Client: My target is a PepSY-like beta-lactamase-inhibitor from Flavobacteriaceae: MKNLVIGLFVLGLTSLGFSQNKKGEIKEVKLNDVVITNVNFSYLEKVQDRTTADFVQVLETEASRYNVMESPKFDGRNEPFKIVFRGSKGHIIATYDNNGKILKTKEQYKDIKLPKHLMKSVLSQYPNSGLLKVVYTVNYNDQKEVEKTYEIQIMNNNIKKNLKISSGEKLNKAVTLNIDN

The starting minibinder is: MSGYINLFFEGKVSEEEAVARAEKMLKNGGYNMKIESVEIYEDEDDDDDEIDFWYRFKLVEIEQ

Computed backbone of the complex, before any changes:
């Protein structure tokens, strides 16, 4: 065991406190928010589950709550418009109607948590693998089934392998893909 | 240049064992990389009652 101690200090993480509450806001300040129906609950219901990485959940939630009336593009016209939500690990391109409903999204994320049930499936087929890279893609359309795809790179038997896992196909097996090395 | 390798365990292993496995993978693969740091975190998705563990190793090139 060599030179590893520094990493634990750098983390400084008490937890990636998704359970951390926001900035200690006082409940009384939120009277205006008491009865807010999220018009995009159906979007969240389709794209999020308990295995969705925290970074992804935060960004998707931000897109679901976007106030279209404050958008520079909002002027009562009947045309859909796009907003891009960008963070350190990925982005969402969301298309809204004039009522603030999300019609479709394209999302891409890198270096986010792979759900453990998927990692267990990978390990059942490729024992003793290490996970090197993760790319997560979501294609949402309110008229279609949501498509969620993980593209991963693993180290197995001293060889890098590229796998594709799609939740919309109910795949529990790995598929070799051509990914940039 | 830097990168990461993440190891996943269904039961907790010692940090020493996890490091040894990561170092073995790097050596056997012929990668000229060393572990700069490690992050350890629990994974307890509500799909089961088990607590599983991720060991995230930051890698850096060995100069020369």
């Amino acid at each position: 065991m060599k030179n590893l101690v520094i990493g634990l200090f750098v983390l400084g993480l008490t937890s990636l406190g998704f359970s951390q509450n926001k900035k200690g806001e006082i409940k009384e300040v939120k009277l205006n928010d008491v009865v807010i129906t999220n018009v995009n609950f159906s979007y969240l219901e389709k794209v999020q589950d308990r295995t969705t990485a925290d970074f992804v959940q935060v960004l998707e939630t931000e897109a679901s709550r976007y106030n279209v009336m404050e958008s520079p593009k909002f002027d009562g016209r009947n045309e859909p418009f796009k907003i891009v939500f960008r963070g350190s690990k990925g982005h969402i391109i969301a298309t809204y109607d004039n009522n603030g409903k999300i019609l479709k999204t394209k999302e891409q994320y890198k270096d986010i948590k792979l759900p453990k049930h998927l990692m267990k499936s990978v390990l059942s087929q490729y024992p003793n693998s290490g996970l090197l890279k993760v790319v997560y893609t979501v294609n949402y359309n309110d008229q279609k089934e949501v498509e969620k795809t993980y593209e991963i790179q693993i180290m197995n038997n001293n060889i890098k392998k590229n796998l594709k896992i799609s939740s919309g196909e109910k795949l529990n097996k790995a598929v070799t893909l051509n990914i940039d090395n | 240049m830097s990168g990461y390798i993440n190891l996943f365990f269904e039961g907790k292993v010692s940090e020493e064992e996890a490091v040894a496995r990561a170092e073995k993978m790097l050596k056997n693969g012929g990668y000229n990389m060393k572990i700069e740091s490690v992050e350890i975190y629990e994974d307890e998705d509500d799909d089961d009652d088990e607590i599983d563990f991720w060991y995230r190793f930051k890698l850096v090139e060995i100069e020369q």

How does it sit?

Consultant: Its first strand pairs with the backbone of target Leu131 through Asn6, while binder Phe8 and Trp54 cover a hydrophobic patch around target Met119. An acidic binder stretch, Asp43 to Asp52, faces target Arg50, Lys113, Lys116 and Lys120. All structures and binding effects here are computed and await experimental confirmation.

Client: What does Phe8Gln + Asp48Lys + Arg56Lys do to the binder?

Consultant: Phe8 rests against target Lys116, Met119, Lys120 and Leu123; Asp48 pairs with those lysines, and Arg56 with target Asp111. Predicted binding is greatly reduced, with no reliable placement. Lost hydrophobic contact and charge repulsion could both contribute.

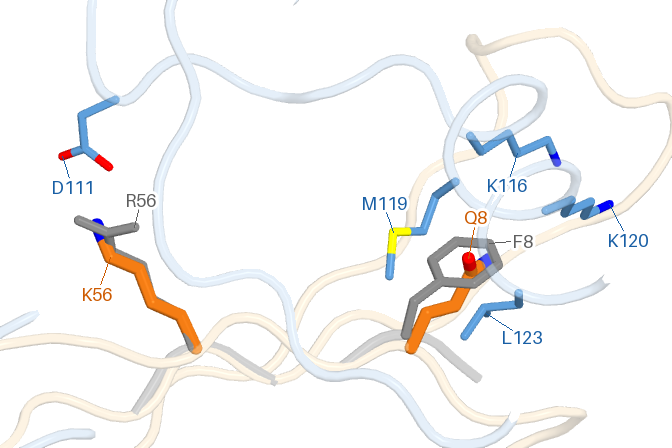
Phe8Gln and Arg56Lys are overlaid on the earlier pose near target Asp111 and Met119, with old side chains gray, new ones orange and target residues blue. Dashes in these pictures mark polar contacts in a single prediction; the text follows the consensus of the predictions, so the two can differ.

Client: And Tyr31Phe + Glu36Pro?

Consultant: Loop residue Tyr31 touches target Met155 and Lys160; Glu36, in the second strand, has no lasting target contact. The calculation disfavors this variant. Phe31 keeps the same partners, so contacts don't explain it, though proline may disturb the strand.

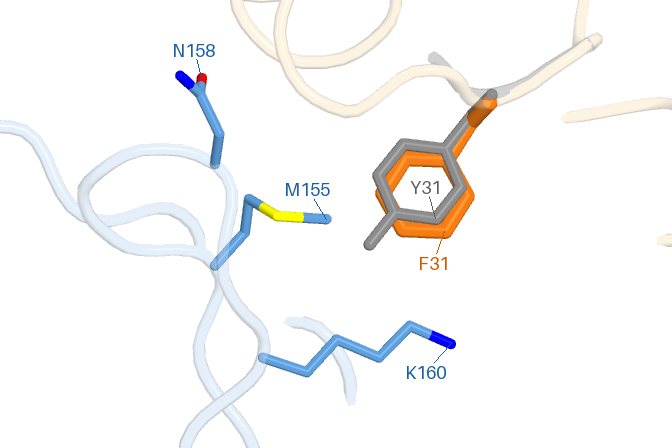
Tyr31Phe is shown with target Met155, Asn158 and Lys160.

Client: What about Ile5Asn + Met25Thr + Asp45Phe?

Consultant: Ile5 lies against target Gly130 and Leu132, helical Met25 grazes the target around Gly130, and Asp45 meets target Thr51 and Lys116. The combination is predicted to be severely damaging. No dependable pose emerges, perhaps because polar replacements weaken hydrophobic packing while the loop loses a charge.

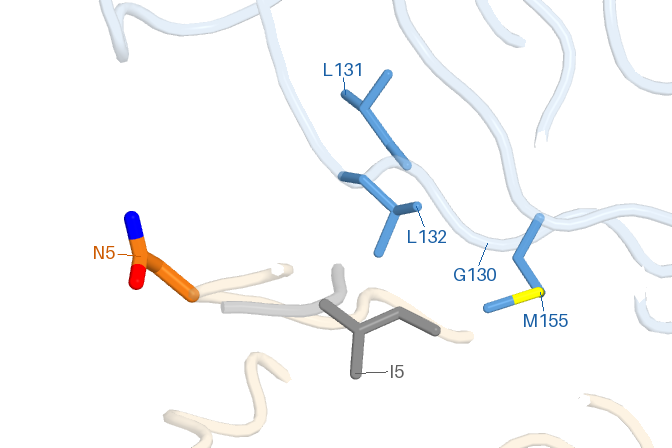
Ile5Asn is overlaid on the earlier pose beside target Gly130 and Leu132.

Client: How does Tyr4Glu + Val38Ile fare?

Consultant: First-strand Tyr4 brushes target Leu131 and Leu132; second-strand Val38 has no regular target partner. Predicted binding is reduced. Glu4 remains peripheral, but the binder shifts and Arg56 loses its salt bridge to target Asp111, which may explain the decline.

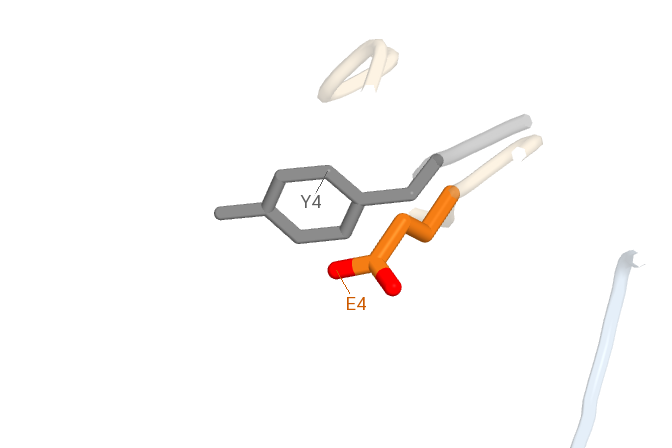
Tyr4Glu is shown with no target residue close enough to draw.

Client: And Asn28Asp + Tyr31Leu + Asp43Glu?

Consultant: Helical Asn28 skims target Asn158, and Tyr31 touches target Met155 and Lys160. Second-strand Asp43 forms a salt bridge with target Lys113 and a backbone hydrogen bond to target Lys116. This is expected to be a far weaker binder. Its placement is uncertain, and no change can be singled out.

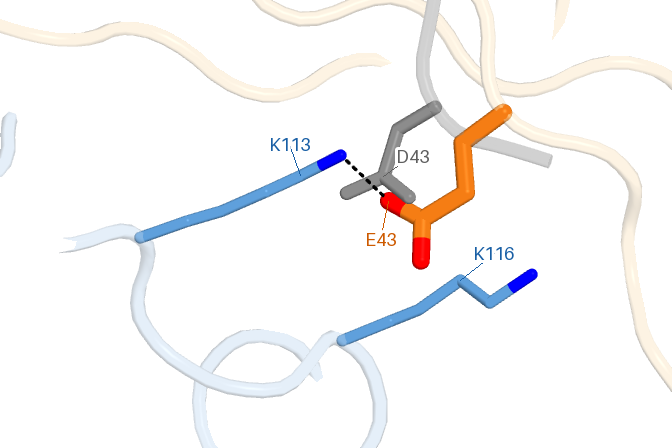
Asp43Glu appears with target Lys113 and Lys116.

Client: What about Phe8Tyr + Asp43Glu?

Consultant: Phe8 sits by target Met119 and Leu123, and Asp43 pairs with target Lys113. The calculation strongly disfavors the variant and gives no trustworthy pose. Both changes look conservative, but a hydroxyl may be costly to bury, and a longer acid may fit poorly.

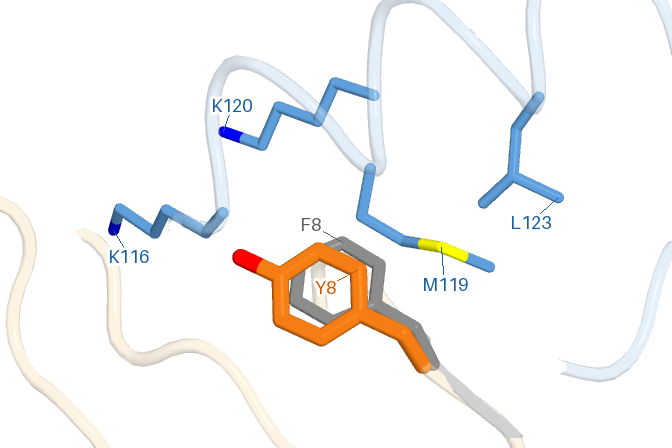
Phe8Tyr is overlaid on the earlier pose near target Met119 and Leu123.

Client: And Phe8Arg + Asp43Glu, at those same contacts?

Consultant: That is predicted to impair binding greatly, again without a settled pose. Arginine would bring positive charge beside target Lys116 and Lys120, although the shared Asp43Glu could also account for both results.

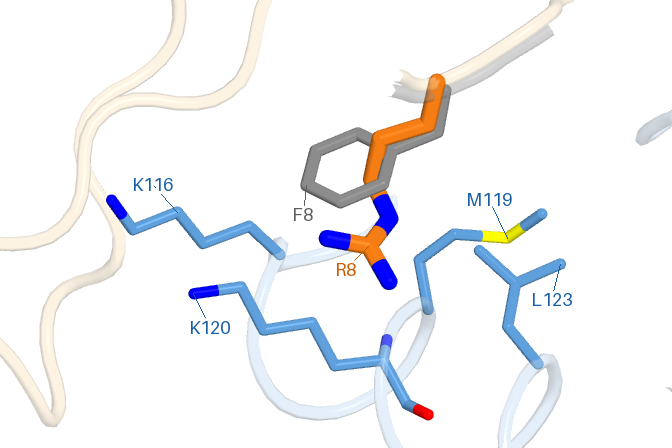
Phe8Arg is overlaid on the earlier pose near target Lys116, Met119 and Lys120.

Client: What happens with Glu10Ser + Glu36Lys?

Consultant: Loop residue Glu10 leans on target Lys120, while Glu36 has no steady partner. Predicted binding is sharply reduced, leaving the placement unresolved. A less negative binder may be less attracted to this lysine-rich surface.

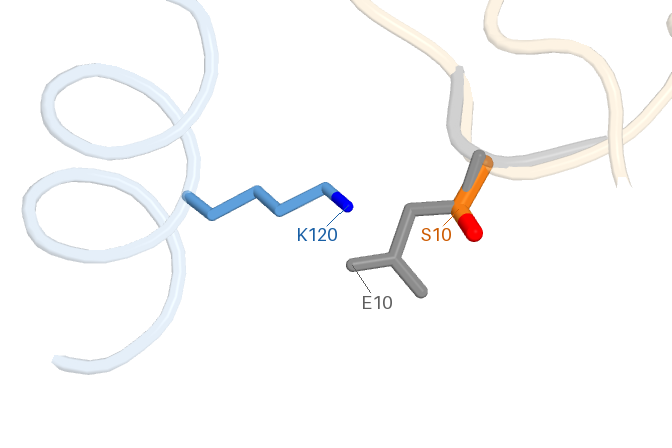
Glu10Ser is overlaid on the earlier pose beside target Lys120.

Client: And Tyr31Arg + Asp52Asn?

Consultant: Tyr31 touches target Met155 and Lys160; third-strand Asp52 forms salt bridges with target Lys116 and Lys120. Predicted binding is improved, and this becomes the baseline. Arg31 makes no lasting contact, while Asn52 hydrogen-bonds to target Lys116. The pose shifts, bringing Asn28 against target Asn158, and Asp46 against target Lys116 in place of Asp45. The new seating may outweigh the lost salt bridges.

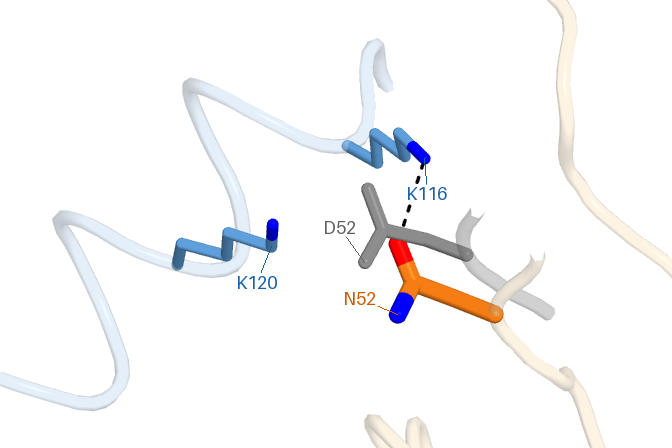
Asp52Asn is shown with target Lys116 and Lys120.

Client: From there, what about Tyr4Ser + Glu10Pro + Asn52Asp?

Consultant: Tyr4 lightly touches target Leu131 and Leu132, Glu10 grazes target Lys120, and Asn52 bonds to target Lys116. The set is predicted to be highly damaging, with no reliable pose. Proline might distort its loop, or restoring Asp52 might undo the new seating.

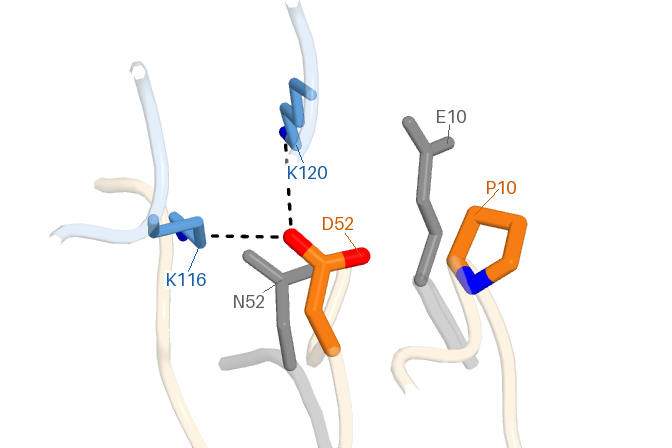
Asn52Asp and Glu10Pro appear with target Lys116 and Lys120.

Client: How about Met1Gly + Asn6Trp + Gly29Leu?

Consultant: Terminal Met1 has no stable contact, Asn6 hydrogen-bonds to the backbone of target Leu131, and helical Gly29 just reaches target Asn158. The calculation favors this variant, making it the baseline. Trp6 keeps the backbone pairing, lies against target Ile112, Lys113 and Leu131, and hydrogen-bonds to target Asp111. Leu29 meets target Leu132, Met155 and Lys160. Binder Tyr4 gains packing as Ile5 loses it. The larger side chains plausibly help by burying more hydrophobic surface.

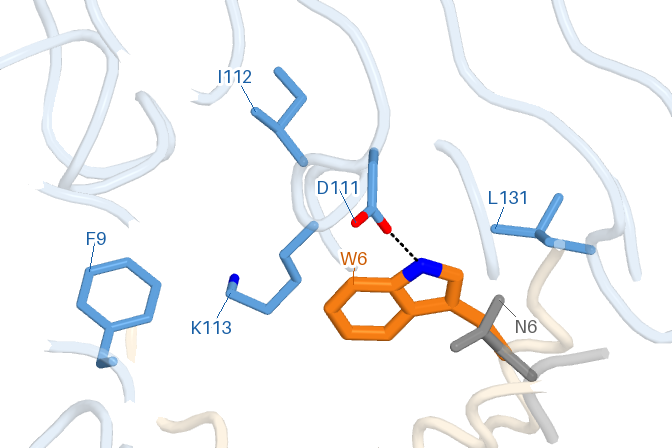
Asn6Trp is shown with target Asp111, Ile112, Lys113 and Leu131.

Client: And Asp43Asn + Asp47Met?

Consultant: Asp43 pairs with target Lys113, and loop residue Asp47 now pairs with target Arg50. A much weaker binder is expected, with no clear placement. Neutral replacements cannot form those salt bridges, which is a likely cause.

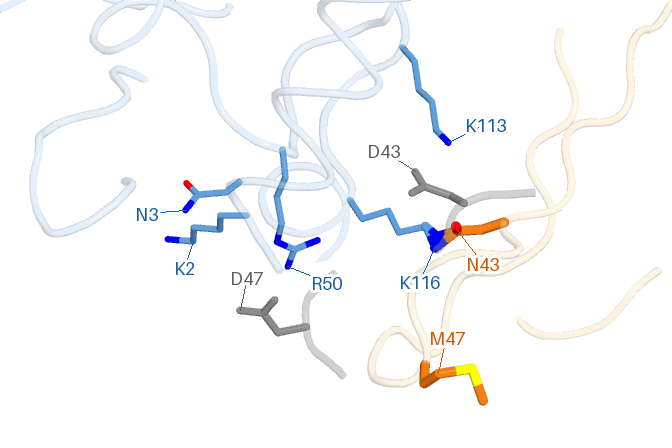
Asp43Asn and Asp47Met appear with target Arg50, Lys113 and Lys116.

Client: What does Tyr4Ser + Asp49Gly do?

Consultant: Tyr4 now rests on target Asp111, Leu132 and Lys133 and bonds to the backbone of target Val134; loop residue Asp49 has no steady partner. The pair is predicted to improve binding and joins the baseline. Ser4 hydrogen-bonds to target Asp111, and Asp45 gains contact with target Thr51. Glycine may help the loop settle. Tyr4Ser also appears in a strongly disfavored variant, so context probably matters.

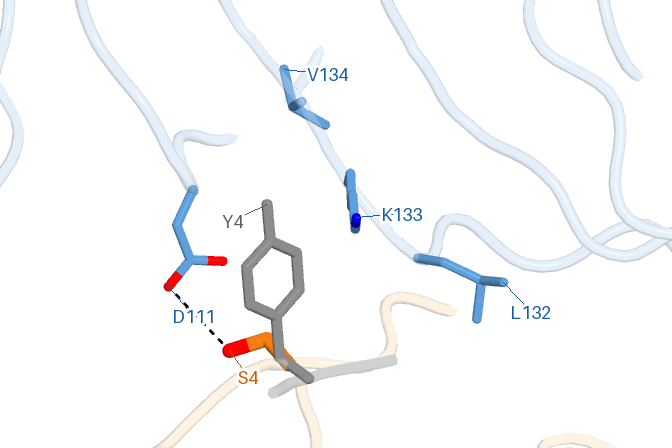
Tyr4Ser is shown with target Asp111, Leu132, Lys133 and Val134.

Client: And Ser4Tyr + Asp43Glu?

Consultant: Ser4 bonds to target Asp111, while Asp43 holds target Lys113 and Lys116. Predicted binding is greatly reduced. Tyr4 touches target Asp111, and Glu43 keeps the salt bridge but loses the backbone hydrogen bond. Despite new salt bridges elsewhere, Asp45 releases target Arg50, Thr51 and Lys113, suggesting a less suitable loop arrangement.

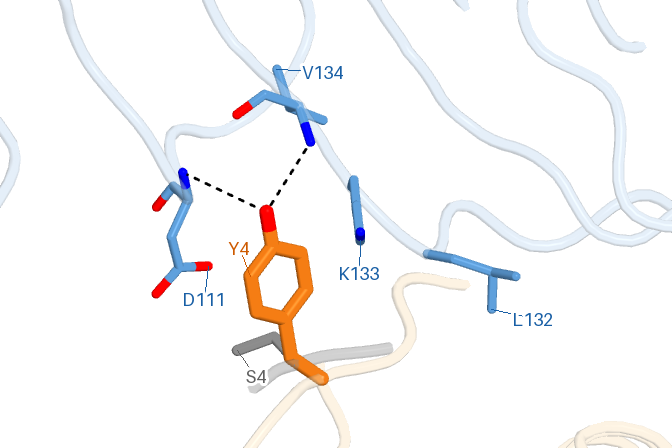
Ser4Tyr is shown with target Asp111, Leu132, Lys133 and Val134.

Client: What about Glu42Lys + Asn52Asp?

Consultant: Second-strand Glu42 has no lasting contact; Asn52 bonds to target Lys116. This variant is disfavored by the calculation. Lys42 finds no partner, and Asp52 regains salt bridges to target Lys116 and Lys120. However, Asp45 again loses target Arg50, Thr51 and Lys113, possibly the greater cost.

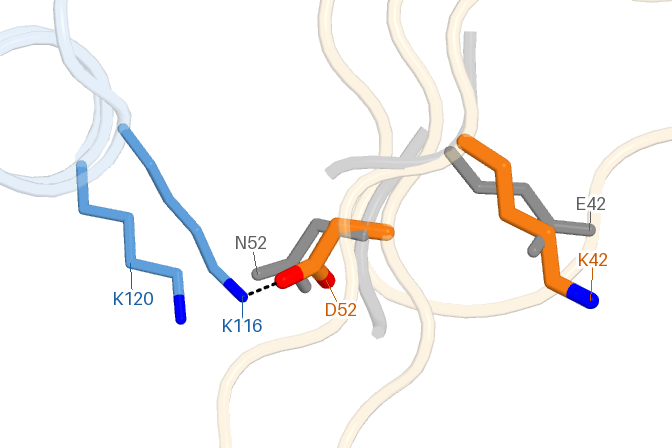
Asn52Asp and Glu42Lys appear with target Lys116 and Lys120.

Client: And Asp48Thr + Asn52Asp?

Consultant: Asp48 pairs with target Lys116 and Lys120, and Asn52 bonds to the former. The changes are predicted to impair binding. Asp52 takes over those salt bridges, Thr48 disengages, and Asp45 loses the same contacts. Where the charge sits seems to matter even when net charge is constant.

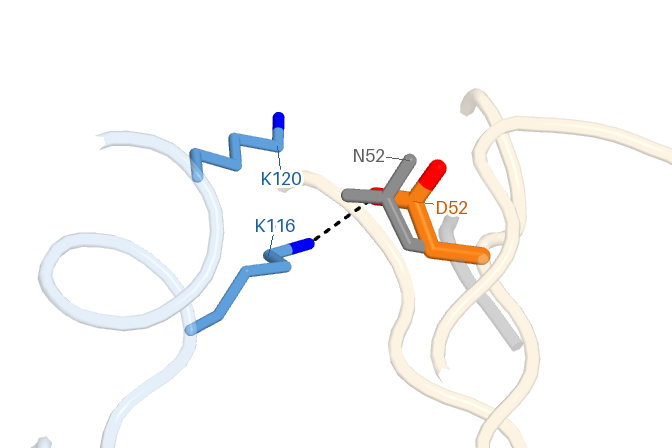
Asn52Asp is shown with target Lys116 and Lys120.

Client: Which design comes out best?

Consultant: The baseline carrying Met1Gly + Tyr4Ser + Asn6Trp + Gly29Leu + Tyr31Arg + Asp49Gly + Asp52Asn has a confidently modelled interface and is expected to be a far stronger binder than the start.

Its sequence is: GSGSIWLFFEGKVSEEEAVARAEKMLKNLGRNMKIESVEIYEDEDDDDGEINFWYRFKLVEIEQ

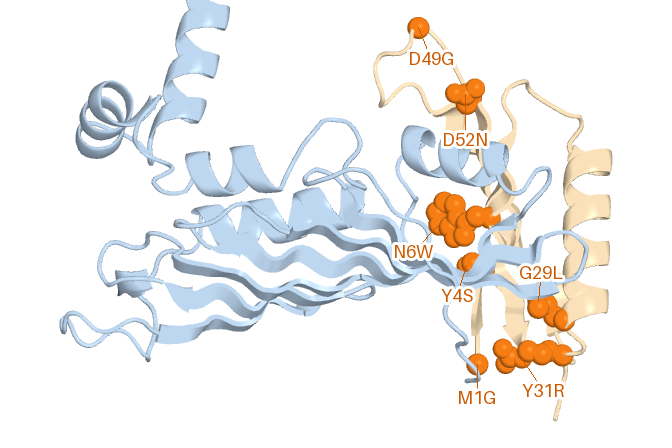
The whole final complex shows the target pale blue, the binder pale orange and side chains that differ from the start as orange spheres.

Client: So what does this target want from a binder?

Consultant: The predictions favor a strand paired with target Leu131 and surrounded by hydrophobic side chains. Binder Trp6 and Trp54 cover target Lys113 and Leu131, Phe8 covers target Met119 and Leu123, and Met25 and Leu29 cover target Leu132 and Met155. Target Asp111 takes hydrogen bonds from Ser4 and Trp6 and a salt bridge from Arg56.

They also favor precisely placed acids at binder positions 43, 45, 47, 48 and 50, facing target Arg50, Lys113, Lys116 and Lys120, with a neutral amide at binder position 52. Variants that replace Phe8 with something more polar, lengthen or neutralize Asp43, restore Asp52 or turn acids into lysines are all disfavored. Those changes always come with others, so each is something to avoid by inference.